An aspartate on a helix is the most distinctive residue of this site on the Rho-binding antiterminator from Cytophagales. It sits among glutamates, tyrosines and an alanine, so the surface is both acidic and partly hydrophobic. The binder is a nanobody, numbered sequentially along its chain rather than by an antibody scheme. All structures and binding effects here are predictions, and nothing has been measured.

Target: MKITKRTGPSLLKVEKPYKPISCSFYDYLEAYIIEGSSHKVIYKNEKGSVETIYVKLYDLKTTSGEEFLYLDNGTALRLDKLIGIDEILVDQFPKTC

Starting nanobody: QVQLVETGGGLVQAGGSLRLSCAASGNTSGIRITGWFRQAPGKQRELVAAILRSGIKVYADSVKGRFTISRDNTKGSVYLQMNSLKPEDTAVYYCAATERRPGGPRQEYWGRGTQVTVSS

Predicted starting complex, target first:
Amino acid sequence: MKITKRTGPSLLKVEKPYKPISCSFYDYLEAYIIEGSSHKVIYKNEKGSVETIYVKLYDLKTTSGEEFLYLDNGTALRLDKLIGIDEILVDQFPKTC
Amino acid sequence: QVQLVETGGGLVQAGGSLRLSCAASGNTSGIRITGWFRQAPGKQRELVAAILRSGIKVYADSVKGRFTISRDNTKGSVYLQMNSLKPEDTAVYYCAATERRPGGPRQEYWGRGTQVTVSS
């Protein structure tokens, strides 16, 4: 487990256990990394608010059973915080592999 | 645990066509990406094309419109149809596959490669 990003002061909240996302949605992330293009990334931040950024996806890594998407703006995003990429929503996919 | 075998390489004249095949054996149930990479002498290995289990296809810009990747789910084989070949396509072509389980690490497998030579 490597911490390569600055984190702000902790706010008191309950963090839920990680649940893997759909393998089909994961495939889109892999394809976007391979293509190297910028995408609209929609996610829930640490405060529970929805954020939208336009950014390239550069890597996927698993740390201690949790899967993270690495963005070229320096952000590492746990995959269960993703809401969607462009017009594709995480919830549109069944949770099967 | 997964073995990849490439076939279909050879010598062809510029403007010609070749079809590469990649056969996977072993426990392939976790394979999410299968693709082709190539390496010419003195150059770095580069992506040519990849197909994901979901059906998404990715191509390098240099081959778009000339190469087509496809998969036969019944046989578990992945194909690269190479049309309008150029001398610049001369390289060793490698099949590669990426295995992943939810929450687990990614694992990569590589074939031994097949030579493609495009003569002028």
């Amino acid at each position: 487990m490597k911490i390569t990003k600055r984190t702000g002061p902790s706010l008191l909240k309950v963090e839920k256990p990680y649940k893997p996302i759909s393998c089909s949605f994961y495939d889109y992330l892999e394809a976007y990394i391979i293509e190297g293009s910028s995408h609209k990334v929609i996610y829930k931040n640490e405060k529970g608010s929805v954020e939208t950024i336009y950014v390239k996806l550069y890597d996927l890594k698993t740390t201690s059973g949790e899967e993270f998407l690495y963005l070229d703006n320096g952000t590492a995003l746990r995959l269960d915080k993703l809401i969607g990429i462009d017009e594709i929503l995480v919830d549109q996919f069944p949770k099967t592999c | 645990q997964v073995q990849l075998v490439e076939t279909g390489g050879g010598l062809v004249q510029a403007g010609g066509s070749l079809r590469l095949s990649c056969a996977a054996s072993g426990n392939t149930s976790g394979i999410r990406i299968t693709g082709w990479f190539r390496q010419a002498p003195g150059k770095q290995r580069e992506l040519v094309a990849a197909i994901l289990r979901s059906g998404i296809k990715v191509y390098a810009d240099s081959v778009k419109g000339r190469f087509t990747i496809s998969r036969d789910n019944t046989k578990g084989s992945v194909y690269l149809q190479m049309n309008s070949l150029k001398p610049e396509d001369t390289a060793v072509y490698y099949c590669a596959a990426t295995e992943r389980r939810p929450g687990g690490p990614r694992q990569e497998y590589w074939g031994r490669g097949t030579q493609v030579t495009v003569s002028s």

That aspartate is the target's D27, which the binder engages through R32 in CDR1 and L52 and S54 in CDR2. Each mutant is compared with the template, meaning the best design so far.

## Mutant 1

I to L at position 56, R to N at 100 and R to Y at 106 are together expected to hurt badly. In the template, I56 rests on target Y28, R100 on target Y26, and R106 forms salt bridges with target E30 and D59. The mutant cannot be placed reliably, but removing two positive charges opposite an acidic surface is a plausible cause.

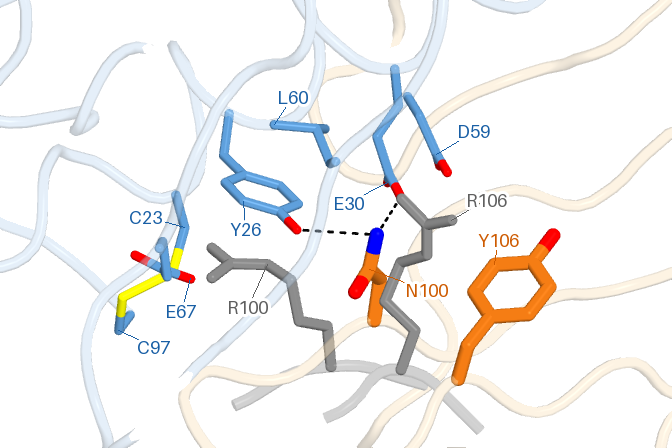
R to N at 100 and R to Y at 106 near target Y26, E30 and D59, with old side chains gray, new ones orange and target residues blue. In every panel, a dashed line is a polar contact in that particular model; the description keeps to bonds found in a majority of the models.

## Mutant 2

With L to N at position 52 and R to H at 100, the mutant underperforms in silico. Its pose is uncertain. L52 lies against target D27 and A31, and polar asparagine probably suits the alanine's methyl group less well. Histidine may also fall short of target Y26.

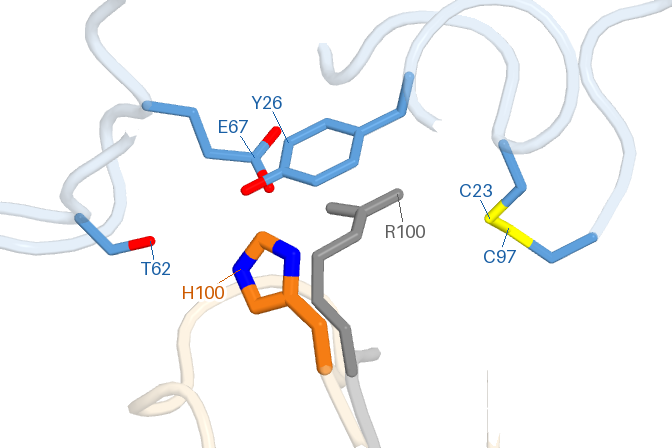
R to H at 100, overlaid on the template pose, near target C23 and Y26.

## Mutant 3

Combining P to L at position 102, G to F at 104 and R to S at 106 is predicted to diminish binding. These CDR3 substitutions leave no dependable pose. P102 and G104 contribute little direct contact, so suspicion falls on the loss of R106's salt bridges, or on an altered loop shape.

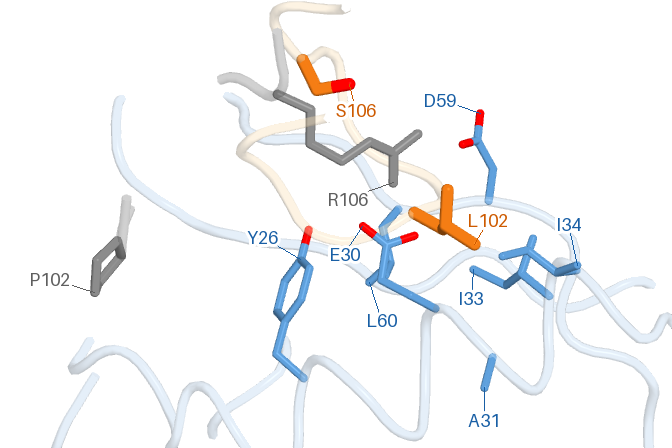
P to L at 102 and R to S at 106, overlaid on the template pose, near target E30 and D59.

## Mutant 4

G to P at position 104 plus R to E at 106 underperforms severely in silico. No trustworthy complex emerges. Glutamate would face target E30 and D59 with like charge, likely turning attraction into repulsion, while proline restricts a formerly flexible backbone.

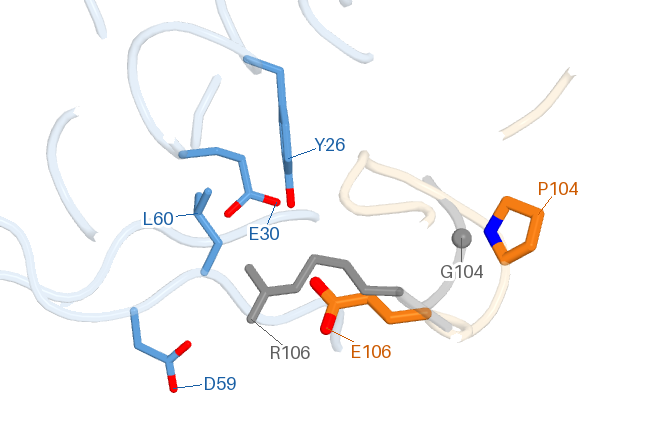
R to E at 106 and G to P at 104, overlaid on the template pose, near target E30 and D59.

## Mutant 5

A large loss of binding is predicted for S to T at position 54 with R to Y at 106. Binder S54 hydrogen-bonds to target D27 through both backbone and side chain. Threonine keeps the hydroxyl but may crowd that arrangement, and tyrosine cannot form salt bridges. The new contacts are unresolved.

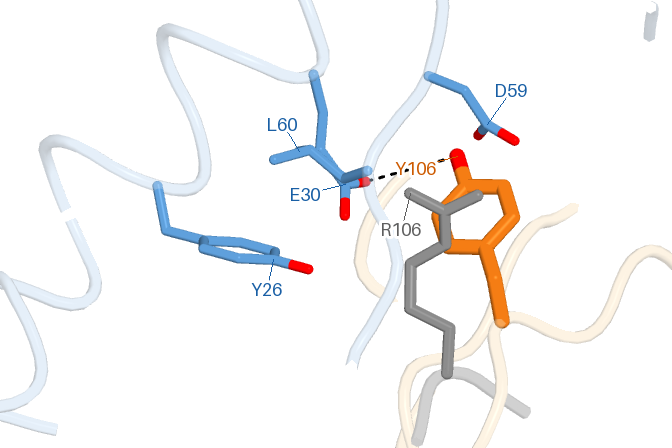
R to Y at 106 near target Y26, E30 and D59.

## Mutant 6

L to I at position 52, R to L at 53 and V to T at 58 are expected to hurt greatly. The docking becomes uncertain. Binder R53 only grazes target D27, but L52 and V58 both cover target A31, and V58 also meets E35. Changed branching and an added hydroxyl may spoil this CDR2 patch.

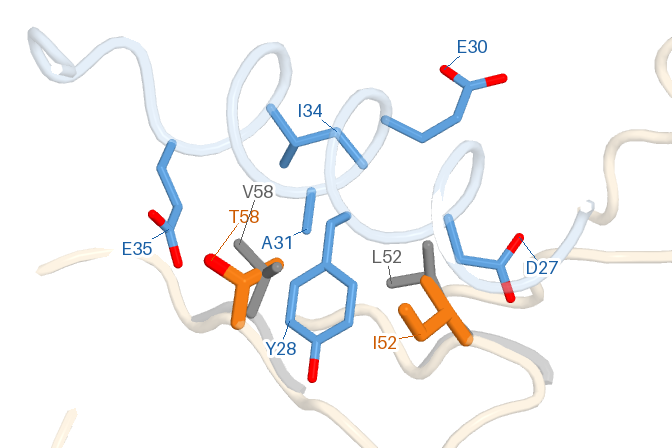
L to I at 52 and V to T at 58, overlaid on the template pose, near target D27, A31 and E35.

## Mutant 7

The mutant with R to T at position 53, G to R at 103 and R to F at 106 underperforms in silico. Its placement is unclear. The template's G103 just brushes target T62 and E67, and an arginine there apparently cannot offset the other substitutions, which include giving up R106's charge pairing.

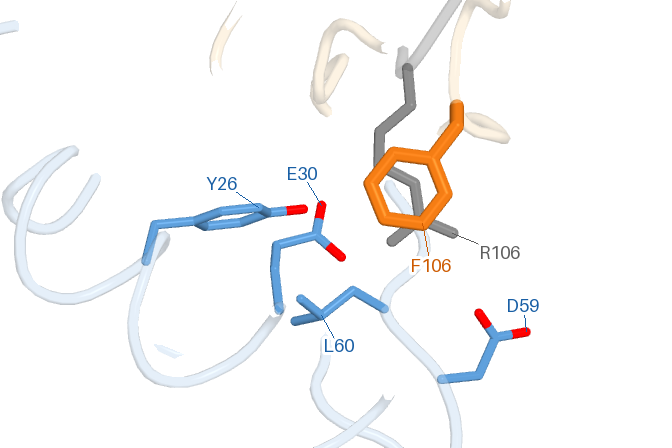
R to F at 106, overlaid on the template pose, near target E30 and D59.

## Mutant 8

R to K at position 32, L to R at 52 and G to N at 103 are predicted to diminish binding sharply. Binder R32 pairs with target D27 and hydrogen-bonds to the backbone of target C23. Lysine keeps the charge but may not manage both, and arginine at 52 puts a long charged group beside target A31. Without a reliable pose, these remain inferences.

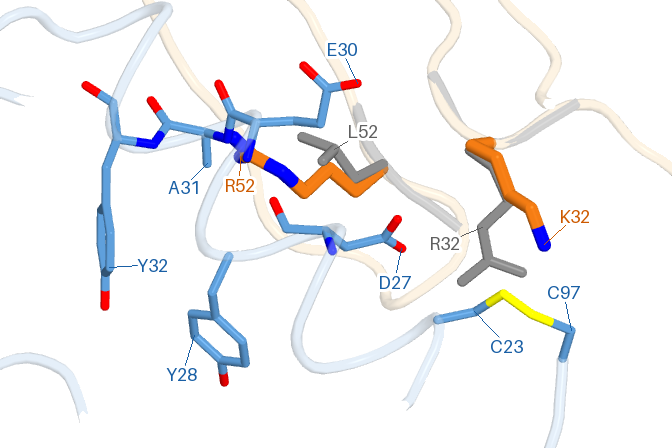
L to R at 52 and R to K at 32, overlaid on the template pose, near target C23, D27 and A31.

## Mutant 9

L to I at position 52, G to Y at 103 and R to Q at 106 are expected to hurt. The complex is poorly defined. Glutamine can hydrogen-bond but lacks R106's charge, and isoleucine may fit target A31 differently from leucine.

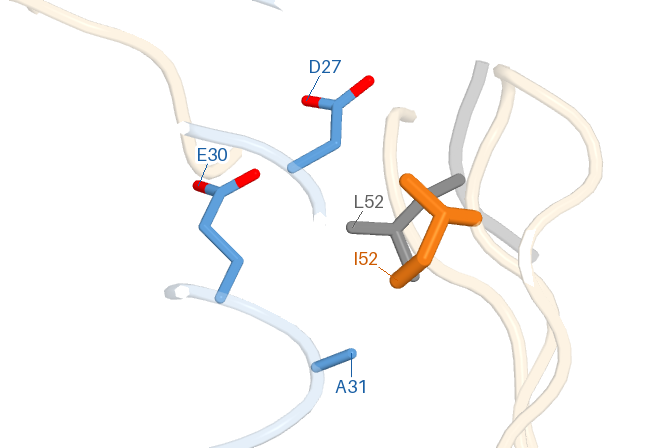
L to I at 52 near target D27, E30 and A31.

## Mutant 10

Taken together, S to A at position 54, P to V at 102 and G to I at 103 underperform heavily in silico. No pose is convincing. Alanine removes the hydroxyl that bonds to target D27, a likely cost, although the two branched residues could also distort CDR3.

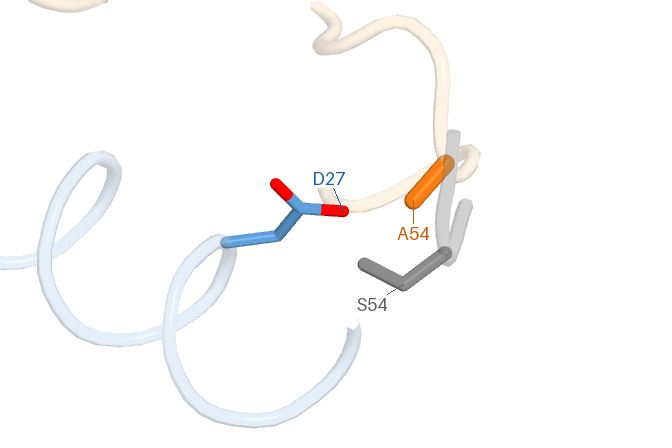
S to A at 54 beside target D27.

## Mutant 11

L to I at position 52 with G to A at 104 is predicted to diminish binding. Even this conservative pair leaves the pose in doubt. Isoleucine's branch near the backbone may disturb the fit against target D27 and A31, or the loop may need G104, which only skims target T62, for flexibility.

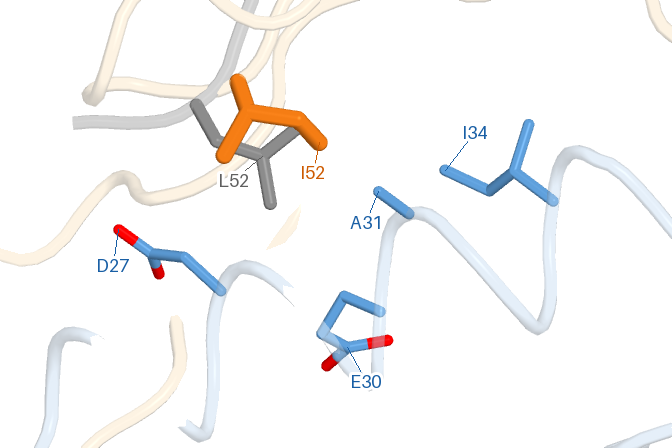
L to I at 52 near target D27, A31 and I34.

## Mutant 12

S to M at position 54 and P to A at 102 are expected to hurt. The new arrangement is unresolved. Binder P102 has no lasting contact to lose, whereas methionine replaces a small hydrogen-bond donor with a long nonpolar chain beside target D27, making it the likelier culprit.

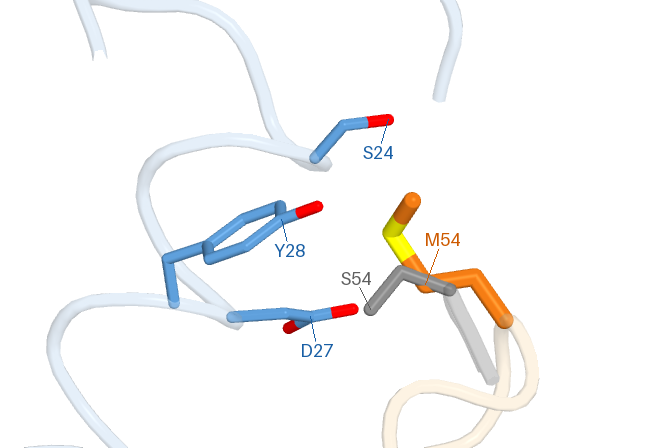
S to M at 54 near target S24, D27 and Y28.

## Mutant 13

V to M at position 58 with Q to S at 107 is predicted to leave binding about unchanged. Position 58 trades target A31 and E35 for Y28, while binder I33 gains contact with A31, perhaps compensating. Neither residue at 107 holds on to the target. The template stays.

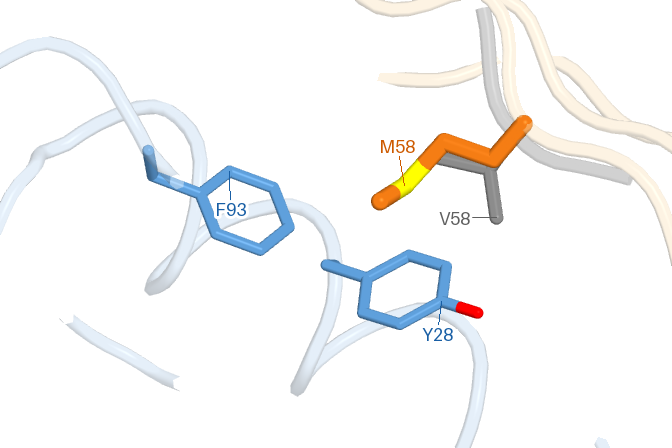
V to M at 58, with the old binder overlaid on the new pose, near target Y28 and F93.

## Mutant 14

Pairing V to M at position 58 with G to L at 103 underperforms in silico. Methionine gives up valine's compact fit against target A31 and E35, and leucine adds bulk near target T62 and E67. With the pose uncertain, the contacts cannot say which matters.

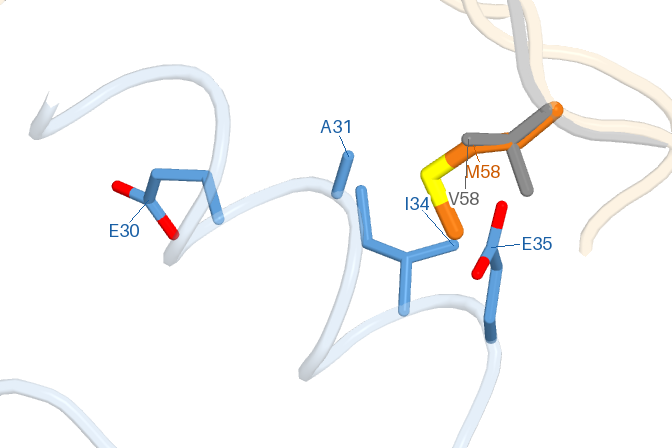
V to M at 58, overlaid on the template pose, near target A31, I34 and E35.

## Mutant 15

L to V at position 52, R to H at 53 and R to Q at 100 are expected to hurt considerably. No credible placement results. The shorter side chains at 52 and 100 may cover target A31 and Y26 less fully.

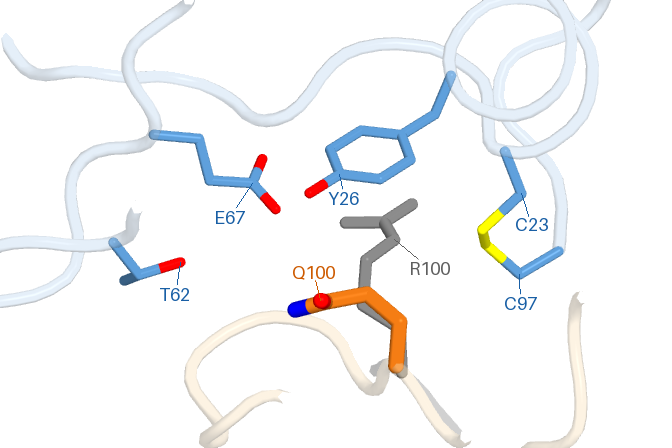
R to Q at 100, overlaid on the template pose, near target C23 and Y26.

## Mutant 16

I to P at position 56, R to Y at 100 and G to L at 103 are predicted to boost binding greatly, and this mutant becomes the template. The pose shifts. Binder P56 keeps target Y28 and adds A31. Y100 keeps target Y26, adds E30 and hydrogen-bonds to D27, while L103 makes no lasting contact here.

Binder S54 now also touches target S24 and bonds to its backbone, while R106 loses its salt bridge to target D59. Tyrosine plausibly suits position 100 by combining a broad ring with a far-reaching hydroxyl, which asparagine, histidine and glutamine do not offer. Still, the credit belongs to the three substitutions jointly.

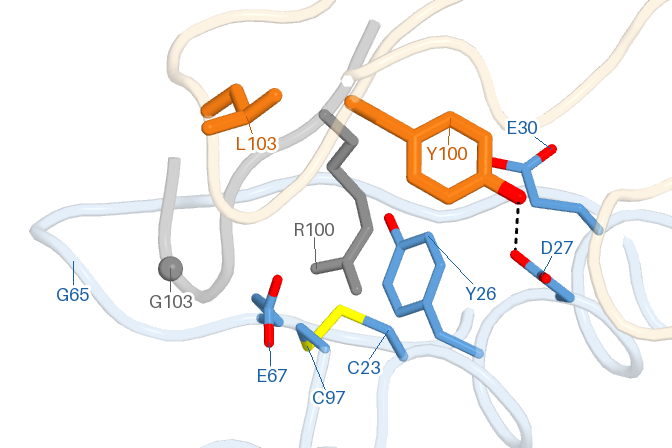
R to Y at 100 and G to L at 103 near target Y26, D27, E30 and E67.

## Mutant 17

R to W at position 32, P to F at 56 and R to S at 101 underperform drastically in silico. The pose is no longer dependable. The mutant gives up R32's salt bridge to target D27, along with R101's salt bridge to target E67 and hydrogen bond to the target I21 backbone. Phenylalanine may also crowd target Y28 and A31.

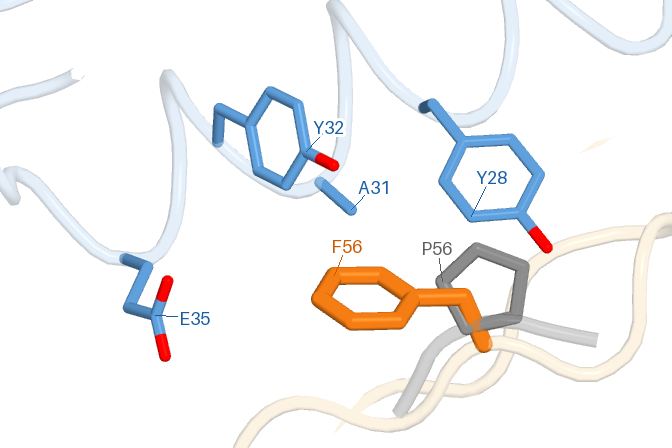
P to F at 56, overlaid on the template pose, near target Y28 and A31.

## Mutant 18

I to V at position 33 with V to M at 58 is predicted to diminish binding. Binder V33 adds target D27 and A31 to its E30 contact, and M58 swaps target I34 and E35 for Y28 and Y32. The pose shifts, bringing binder F37 and L47 onto target I34 and E35, and R32 closer against D27.

However, binder R32 leaves target C23, L52 leaves A31, and S54 loses its backbone bond to S24. Those losses apparently outweigh the gains.

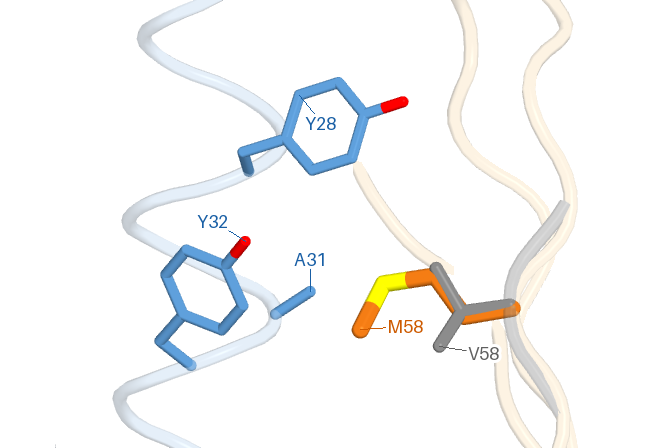
V to M at 58, with the old binder overlaid on the new pose, near target Y28, A31 and Y32.

## Mutant 19

T to V at position 98 with Q to S at 107 is expected to help, and both are kept. Neither CDR3 position contacts the target steadily, before or after. Binder R32 settles against target D27, but the contacts do not really explain the gain. An indirect effect on loop shape is possible.

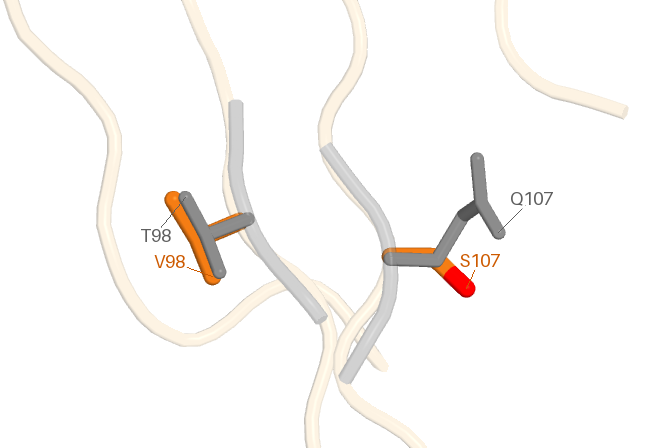
T to V at 98 and Q to S at 107, with no target residue close enough to draw.

## What the predictions favor

The best design is mutant 19, which far outperforms the start in silico and has a confidently modelled interface. It carries P56, V98, Y100, L103 and S107.

Final nanobody: QVQLVETGGGLVQAGGSLRLSCAASGNTSGIRITGWFRQAPGKQRELVAAILRSGPKVYADSVKGRFTISRDNTKGSVYLQMNSLKPEDTAVYYCAAVEYRPLGPRSEYWGRGTQVTVSS

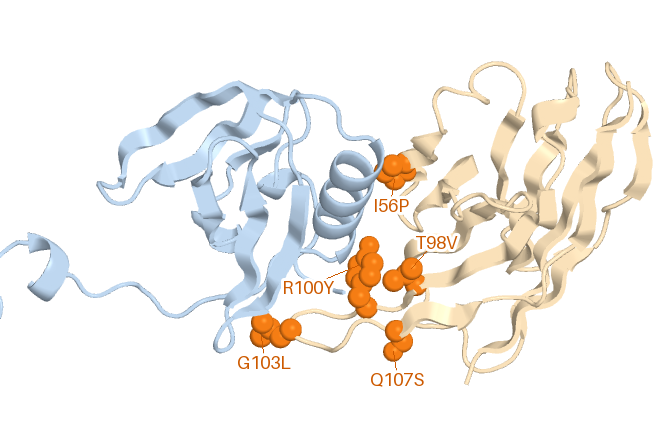
The whole final complex, with the target pale blue, the binder pale orange and side chains differing from the start as orange spheres.

The predictions favor surrounding target D27 with complementary partners: arginine at binder position 32 for charge, serine at 54 for close hydrogen bonds, and tyrosine at 100, which also covers target Y26 and E30. Along the rest of the helix they favor modest nonpolar side chains, with binder I33 against target E30 and L52, P56 and V58 around target A31. Binder R106 supplies a salt bridge to E30.

In the final model, binder P102 lies against target P20, C23 and C97. L103 meets target Y18, P20 and G65 through E67, with a backbone hydrogen bond to E67. That suggests nonpolar residues suit this loop tip, though L103's contacts vary between models.

The things to avoid are removing the positive charge at 106 and replacing R32, L52 or S54, even conservatively. Every mutant that does so is predicted to bind less well, although each carries other substitutions too. Methionine at 58 never features in a predicted gain, so compact valine remains the favored choice there.